Side-chain swaps in a minibinder for a Xanthomonadaceae proteasome beta subunit

The starting design is a 92-residue minibinder that sits against loops and strands of its target, proteasome subunit beta from Xanthomonadaceae.

Target: MTTLAFDGRLVAIDSQVTAGDLRYEEEKFYRTTDTTGRDLVVFGAGTTSHIQRAVRELSEGFDELTKGEYTILVVGLRDNPVAFYHDGLPLDLRRDFLVAGSGGAIALAAMKAGHNATEAVLMACSTDLYSGPPVQTYDTFNKRFLRKRT

Starting design: QFFNYLDYTNEDAEESLKKLEAKISPRFVIYHAFRIKQSKKKISKEVLKRALKLLKSEKVKSFLTSPNNEDEDLEEVRKKYIKFLKKRIKQQ

Structure prediction before any mutation:
Amino acid sequence: MTTLAFDGRLVAIDSQVTAGDLRYEEEKFYRTTDTTGRDLVVFGAGTTSHIQRAVRELSEGFDELTKGEYTILVVGLRDNPVAFYHDGLPLDLRRDFLVAGSGGAIALAAMKAGHNATEAVLMACSTDLYSGPPVQTYDTFNKRFLRKRT
Amino acid sequence: QFFNYLDYTNEDAEESLKKLEAKISPRFVIYHAFRIKQSKKKISKEVLKRALKLLKSEKVKSFLTSPNNEDEDLEEVRKKYIKFLKKRIKQQ
Repeated sequence: MTTLAFDGRLVAIDSQVTAGDLRYEEEKFYRTTDTTGRDLVVFGAGTTSHIQRAVRELSEGFDELTKGEYTILVVGLRDNPVAFYHDGLPLDLRRDFLVAGSGGAIALAAMKAGHNATEAVLMACSTDLYSGPPVQTYDTFNKRFLRKRT
Repeated sequence: QFFNYLDYTNEDAEESLKKLEAKISPRFVIYHAFRIKQSKKKISKEVLKRALKLLKSEKVKSFLTSPNNEDEDLEEVRKKYIKFLKKRIKQQ
């Protein structure tokens, strides 16, 4: 379970993995390079093996991603494309805010109230049982990760 | 291949602008200006002037210069985008 949020500048994601009654901390993003040499970061919510397959398909230049139980946000590290895929299908994004995962509704409400994506995911972590700190944030304006937030 | 979430059309920029004019959210006034700056699409002179007015507004300025503001780079960014919008308006 995951909280993923994008506010138009910041991509923020929690670090909690839940397995039965246990929880673990893990990074929920992947770095890769596509066939054109573009460095990408993929942030994912959903079934881990399906997300990892999607990352591989992106790196291999597939025209379409395989369907599965996942939502990913793909960010170019140098040239600023941002793409959103749900169940393997690209979405034509005209929305101001993007969310995914168990805490997504909480994060969406927070961003609509004026919070940035990092603050929104932190608020989801305080309420959603399946989301937890630290919150990792990528700044698409400055093209770098920010300091983790707890 | 990638959808450019940040590539505003004039219609997208105006729709978001109407929401911000109705209730100013200073952080997202800055983000709106950024999306205009990054867009390869033509943005009308009318929308550019309205966006500039919001960027210069006292609500946005006082929020971004407040000692309690945690987004310390946004005032510098605001100034850069004011300059950019003025230049873009003059060129059109």

The binder's opening loop lays F2 on a largely nonpolar patch of target strands, and helix 1 pairs D12 with target R94. Helix 2 presents R27, F28, Y31 and F34 to the target's loops, while a later binder loop supplies E70 and D73. All structures and outcomes here are computed predictions, untested by experiment. Each swap alters the binder and is judged against the incumbent, the best design so far.

1. Problem: Does D73Y help or harm predicted binding? Solution: It harms it. Binder D73 forms a salt bridge with target R9, despite lying near the like-charged target D139. Tyrosine lacks the charge for that bridge, a plausible cost, but the variant cannot be placed reliably, so its contacts are unknown.

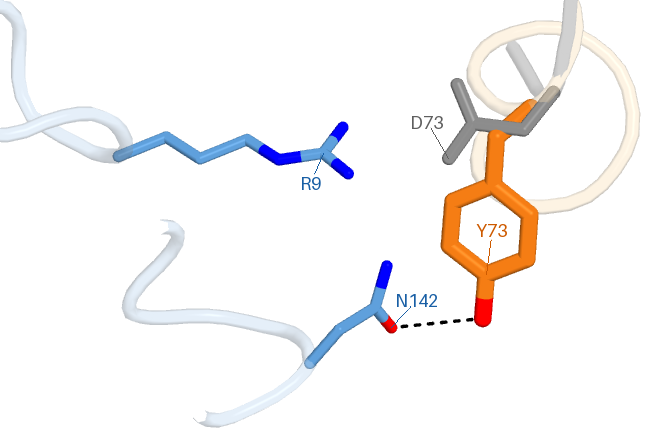
D73Y is shown near target R9 and N142, with the old side chain gray, the new one orange and target residues blue. Only one of the repeated predictions is pictured each time, with dashes for its possible hydrogen bonds; the discussion ignores those that don't recur across predictions.

2. Problem: Is the N4L variant a predicted upgrade or downgrade? Solution: A downgrade. N4, in the binder's opening loop, only grazes target V82, and the leucine variant's placement is uncertain. So faint a contact does not explain the loss.

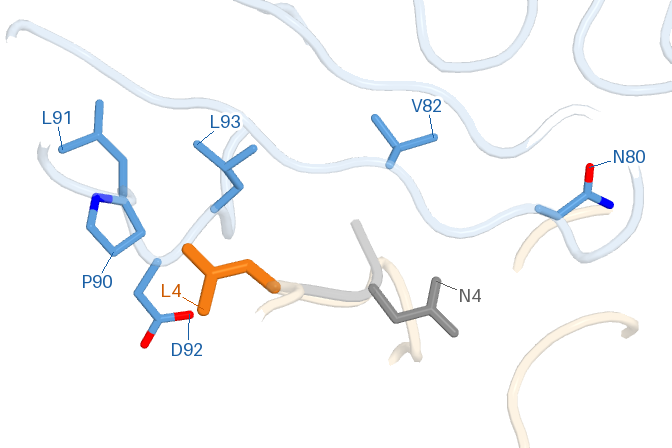
N4L is laid onto the earlier design's pose, near target N80, V82 and L93.

3. Problem: What's the verdict on V77F? Solution: Very favourable, with much better predicted binding. In binder helix 5, valine makes no lasting contact, whereas phenylalanine rests against target F141. Its longer reach and aromatic ring probably suit that neighbour. This variant becomes the incumbent.

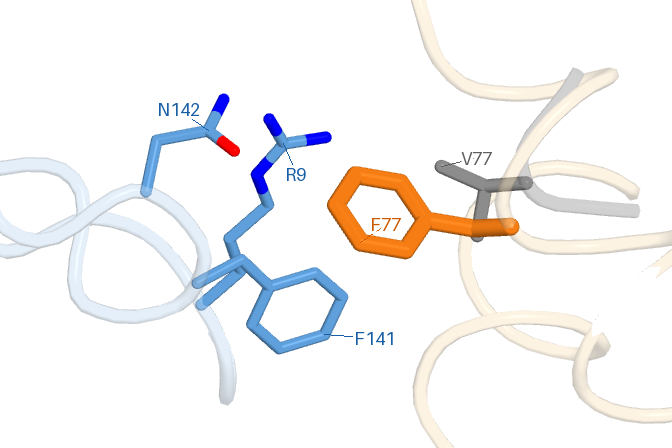
V77F is shown with target R9, F141 and N142.

4. Problem: Is L74E expected to help or harm binding? Solution: Neither, really. Leucine in binder helix 5 brushes target R9, and glutamate forms a salt bridge with it. Binder D71 and D73 also gain bridges to target R9 and R144, respectively. The cost of drawing charges out of water may offset these pairings. The incumbent stays.

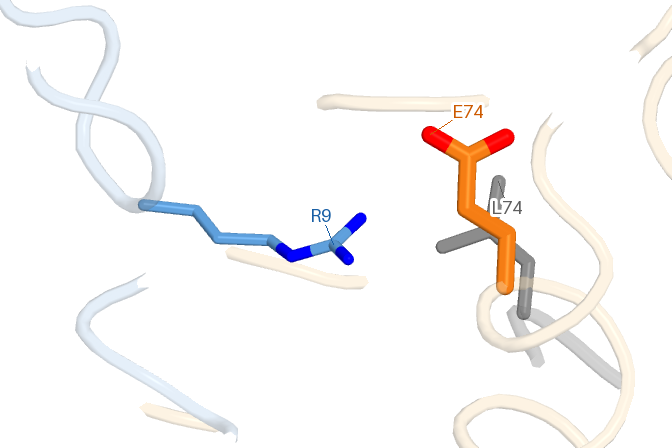
L74E is shown beside target R9.

5. Problem: For modelled binding, is L6E an upgrade or a downgrade? Solution: An upgrade. Leucine in the opening loop skims target N80, and glutamate has no stable partner, so the benefit may be indirect. Binder F3 gains a backbone-to-backbone hydrogen bond with target V82 and leaves target P90. Binder Y5 shifts from target F6 and V82 to N80, and binder F28 picks up target D96. L6E joins V77F in the incumbent.

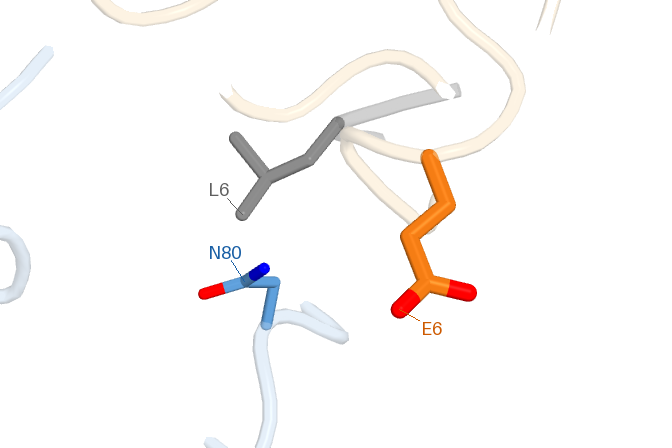
L6E is shown near target N80, with the old binder laid onto the new pose.

6. Problem: How does D12A fare? Solution: Unfavourably, with weaker predicted binding. Aspartate in binder helix 1 lies against target R94 and forms a salt bridge with it. Short, uncharged alanine does neither, and a new hydrogen bond from binder Y5 to the backbone of target G8 apparently cannot compensate.

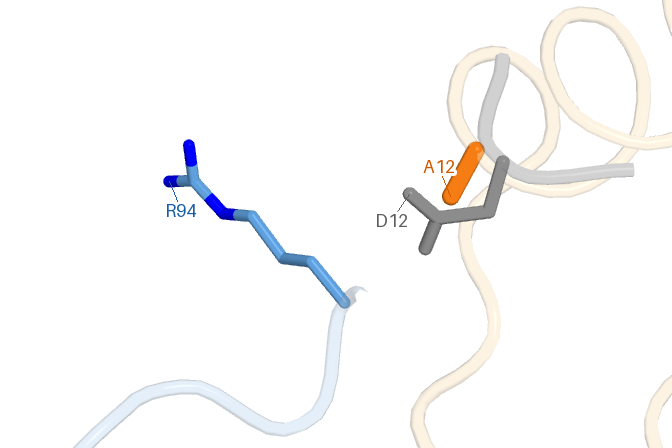
D12A is shown beside target R94.

7. Problem: Does R27M help or harm computed binding? Solution: It harms it greatly. Methionine in binder helix 2 keeps arginine's contact with target N116 but cannot donate its hydrogen bond to the backbone of target G114. Binder E70 also lets go of target H115 and N116. These losses seem to outweigh new salt bridges from binder D71 and D73.

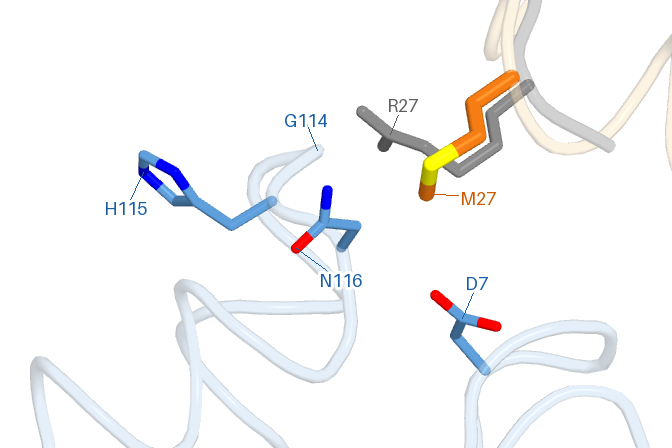
R27M is shown with target G114, H115 and N116.

8. Problem: Is F77V an upgrade or a downgrade in the predictions? Solution: A downgrade. Binder F77 now touches both R9 and F141 on the target, while the restored valine reaches only F141. Binder R35 gains a hydrogen bond to the backbone of target R95, but phenylalanine again outranks valine.

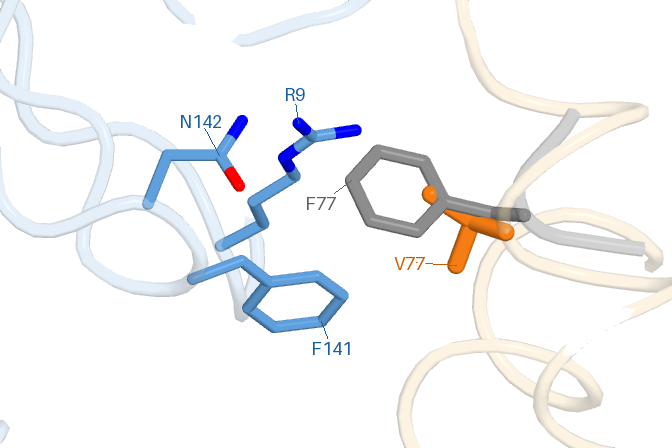
F77V is shown with target R9, F141 and N142.

9. Problem: What's the verdict on F77A? Solution: Neutral, with predicted binding about unchanged. Alanine gives up target R9 and F141, while binder R35 gains a hydrogen bond to the backbone of target G8. The contacts do not explain why alanine is tolerated when valine is not, and size alone cannot be the rule. The incumbent keeps F77.

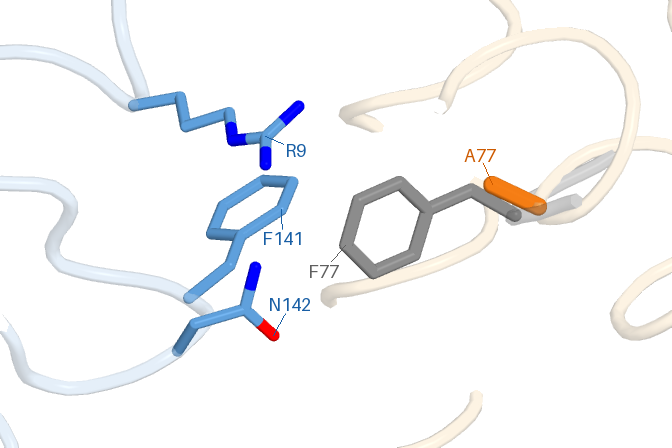
F77A is shown with target R9, F141 and N142.

10. Problem: Is F34L predicted to help or harm binding? Solution: To harm it badly. Both side chains touch target F141 from binder helix 2, but with leucine, binder Y5 loses target N80 and binder F77 loses target R9. The flat ring may seat the helix in a way that supports those other contacts.

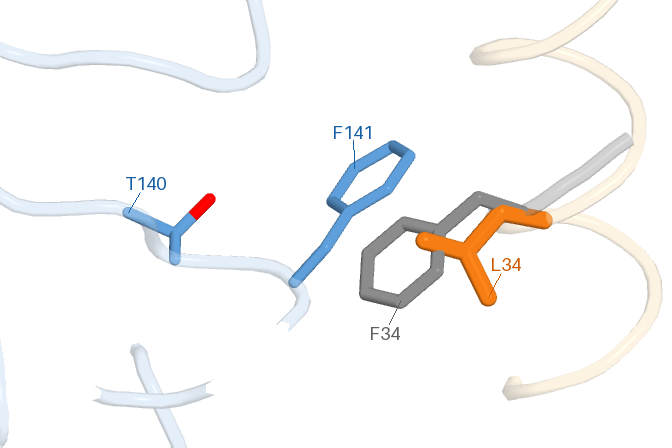
F34L is shown with target T140 and F141.

11. Problem: Is R27L an upgrade or a downgrade for expected binding? Solution: A downgrade. Like methionine, leucine keeps target N116 but loses the hydrogen bond to target G114. Binder E70 parts from target H115, and binder F28 from target D96. New polar contacts from binder K19, Y31 and D71 may soften the loss, yet both nonpolar swaps suggest that arginine's hydrogen bonding matters.

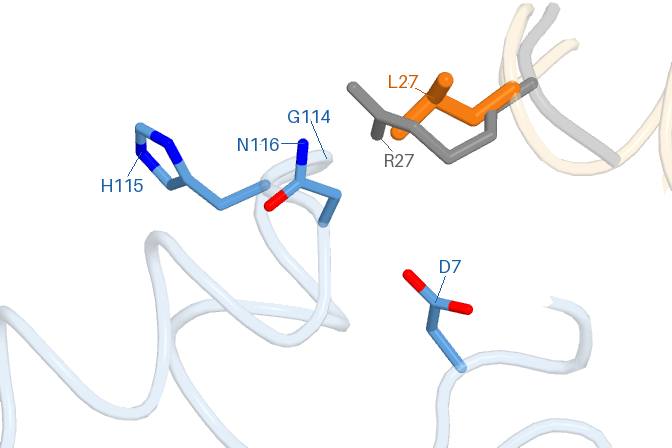
R27L is shown with target G114, H115 and N116.

12. Problem: What's the verdict on F2N? Solution: Unfavourable, as modelled binding weakens. Binder F2 covers target L40, V74, P81 and A83, while the smaller, polar asparagine retains only A83. Leaving that greasy patch uncovered is a likely cost, though binder E70 also loses target H115 and N116.

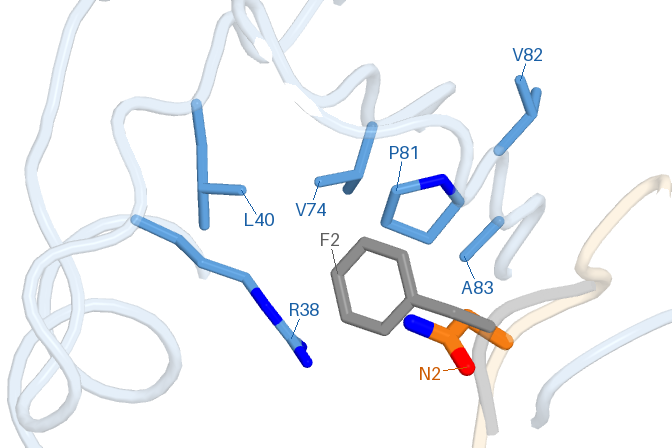
F2N is shown with target L40, V74, P81 and A83.

13. Problem: Does F28Q help or harm predicted binding? Solution: It helps. Phenylalanine in binder helix 2 lies against target D7, D96 and F97. Glutamine keeps the F97 contact and hydrogen-bonds to the backbone of D7. A neutral amide probably suits these acidic surroundings better than a nonpolar ring. The incumbent takes on F28Q.

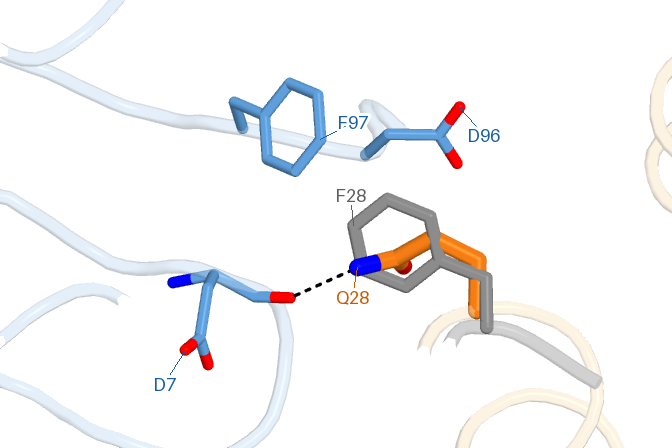
F28Q is shown with target D7, D96 and F97.

14. Problem: Is the F2W variant a computed upgrade or downgrade? Solution: Neither, just a sideways move. Tryptophan covers the same target patch as phenylalanine and adds target V82. Either aromatic side chain seems sufficient, and the incumbent keeps F2.

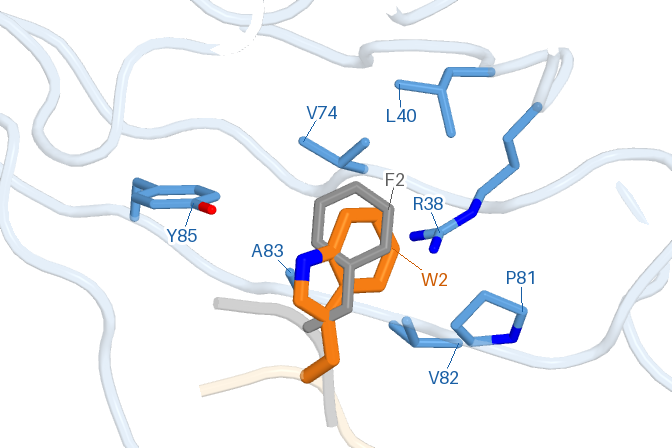
F2W is shown with target L40, V74, P81, V82 and A83.

15. Problem: How does E70I fare? Solution: Unfavourably, with binding expected to weaken. From its binder loop, E70 hydrogen-bonds to target H115 and the backbone of target N116, while lying near the like-charged target E119. Isoleucine touches only E119. The lost bonds appear to matter more than the relieved repulsion.

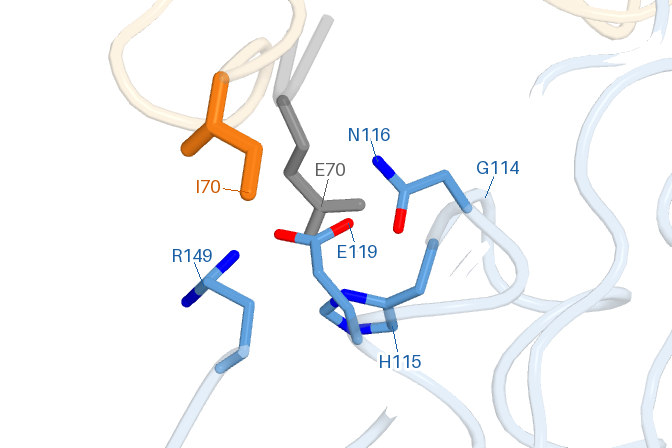
E70I is shown with target H115, N116 and E119.

16. Problem: Does Y31E help or harm modelled binding? Solution: It harms it severely. Tyrosine in binder helix 2 nestles against target D7, G8, R9 and F141. Glutamate retains G8 and F141 but brings a negative charge close to D7. Lost packing and repulsion probably both contribute.

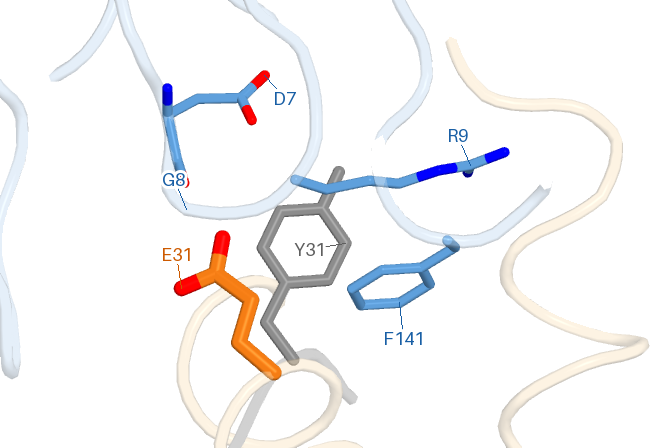
Y31E is shown with target D7, G8, R9 and F141.

The best design overall is L6E/F28Q/V77F. It is predicted to bind far better than the start, with a confidently modelled interface.

Final design: QFFNYEDYTNEDAEESLKKLEAKISPRQVIYHAFRIKQSKKKISKEVLKRALKLLKSEKVKSFLTSPNNEDEDLEEFRKKYIKFLKKRIKQQ

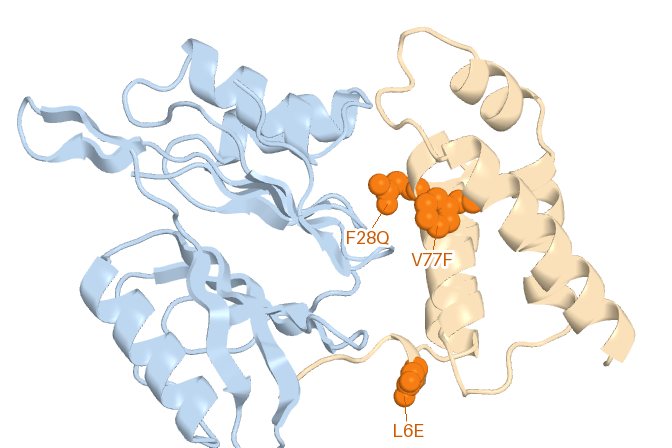
The final complex is shown with the target pale blue, the binder pale orange and the L6E/F28Q/V77F side chains as orange spheres.

For this target, the predictions favour aromatic binder residues in two places: phenylalanine or tryptophan at position 2 on the nonpolar strands, and Y31 and F34 around target F141. At nearby binder position 77, phenylalanine beats valine, although alanine does about as well as phenylalanine.

Elsewhere they favour polar partners for the target's loops: binder R27, Q28 and E70 for hydrogen bonds to the backbone, and binder D12 and probably D73 for salt bridges to arginines. Glutamate is preferred to leucine at binder position 6, apparently for indirect reasons. The predictions argue against making these polar positions or binder N4 hydrophobic, replacing the rings at binder positions 2, 31 and 34 with smaller side chains, or putting a negative charge beside target D7.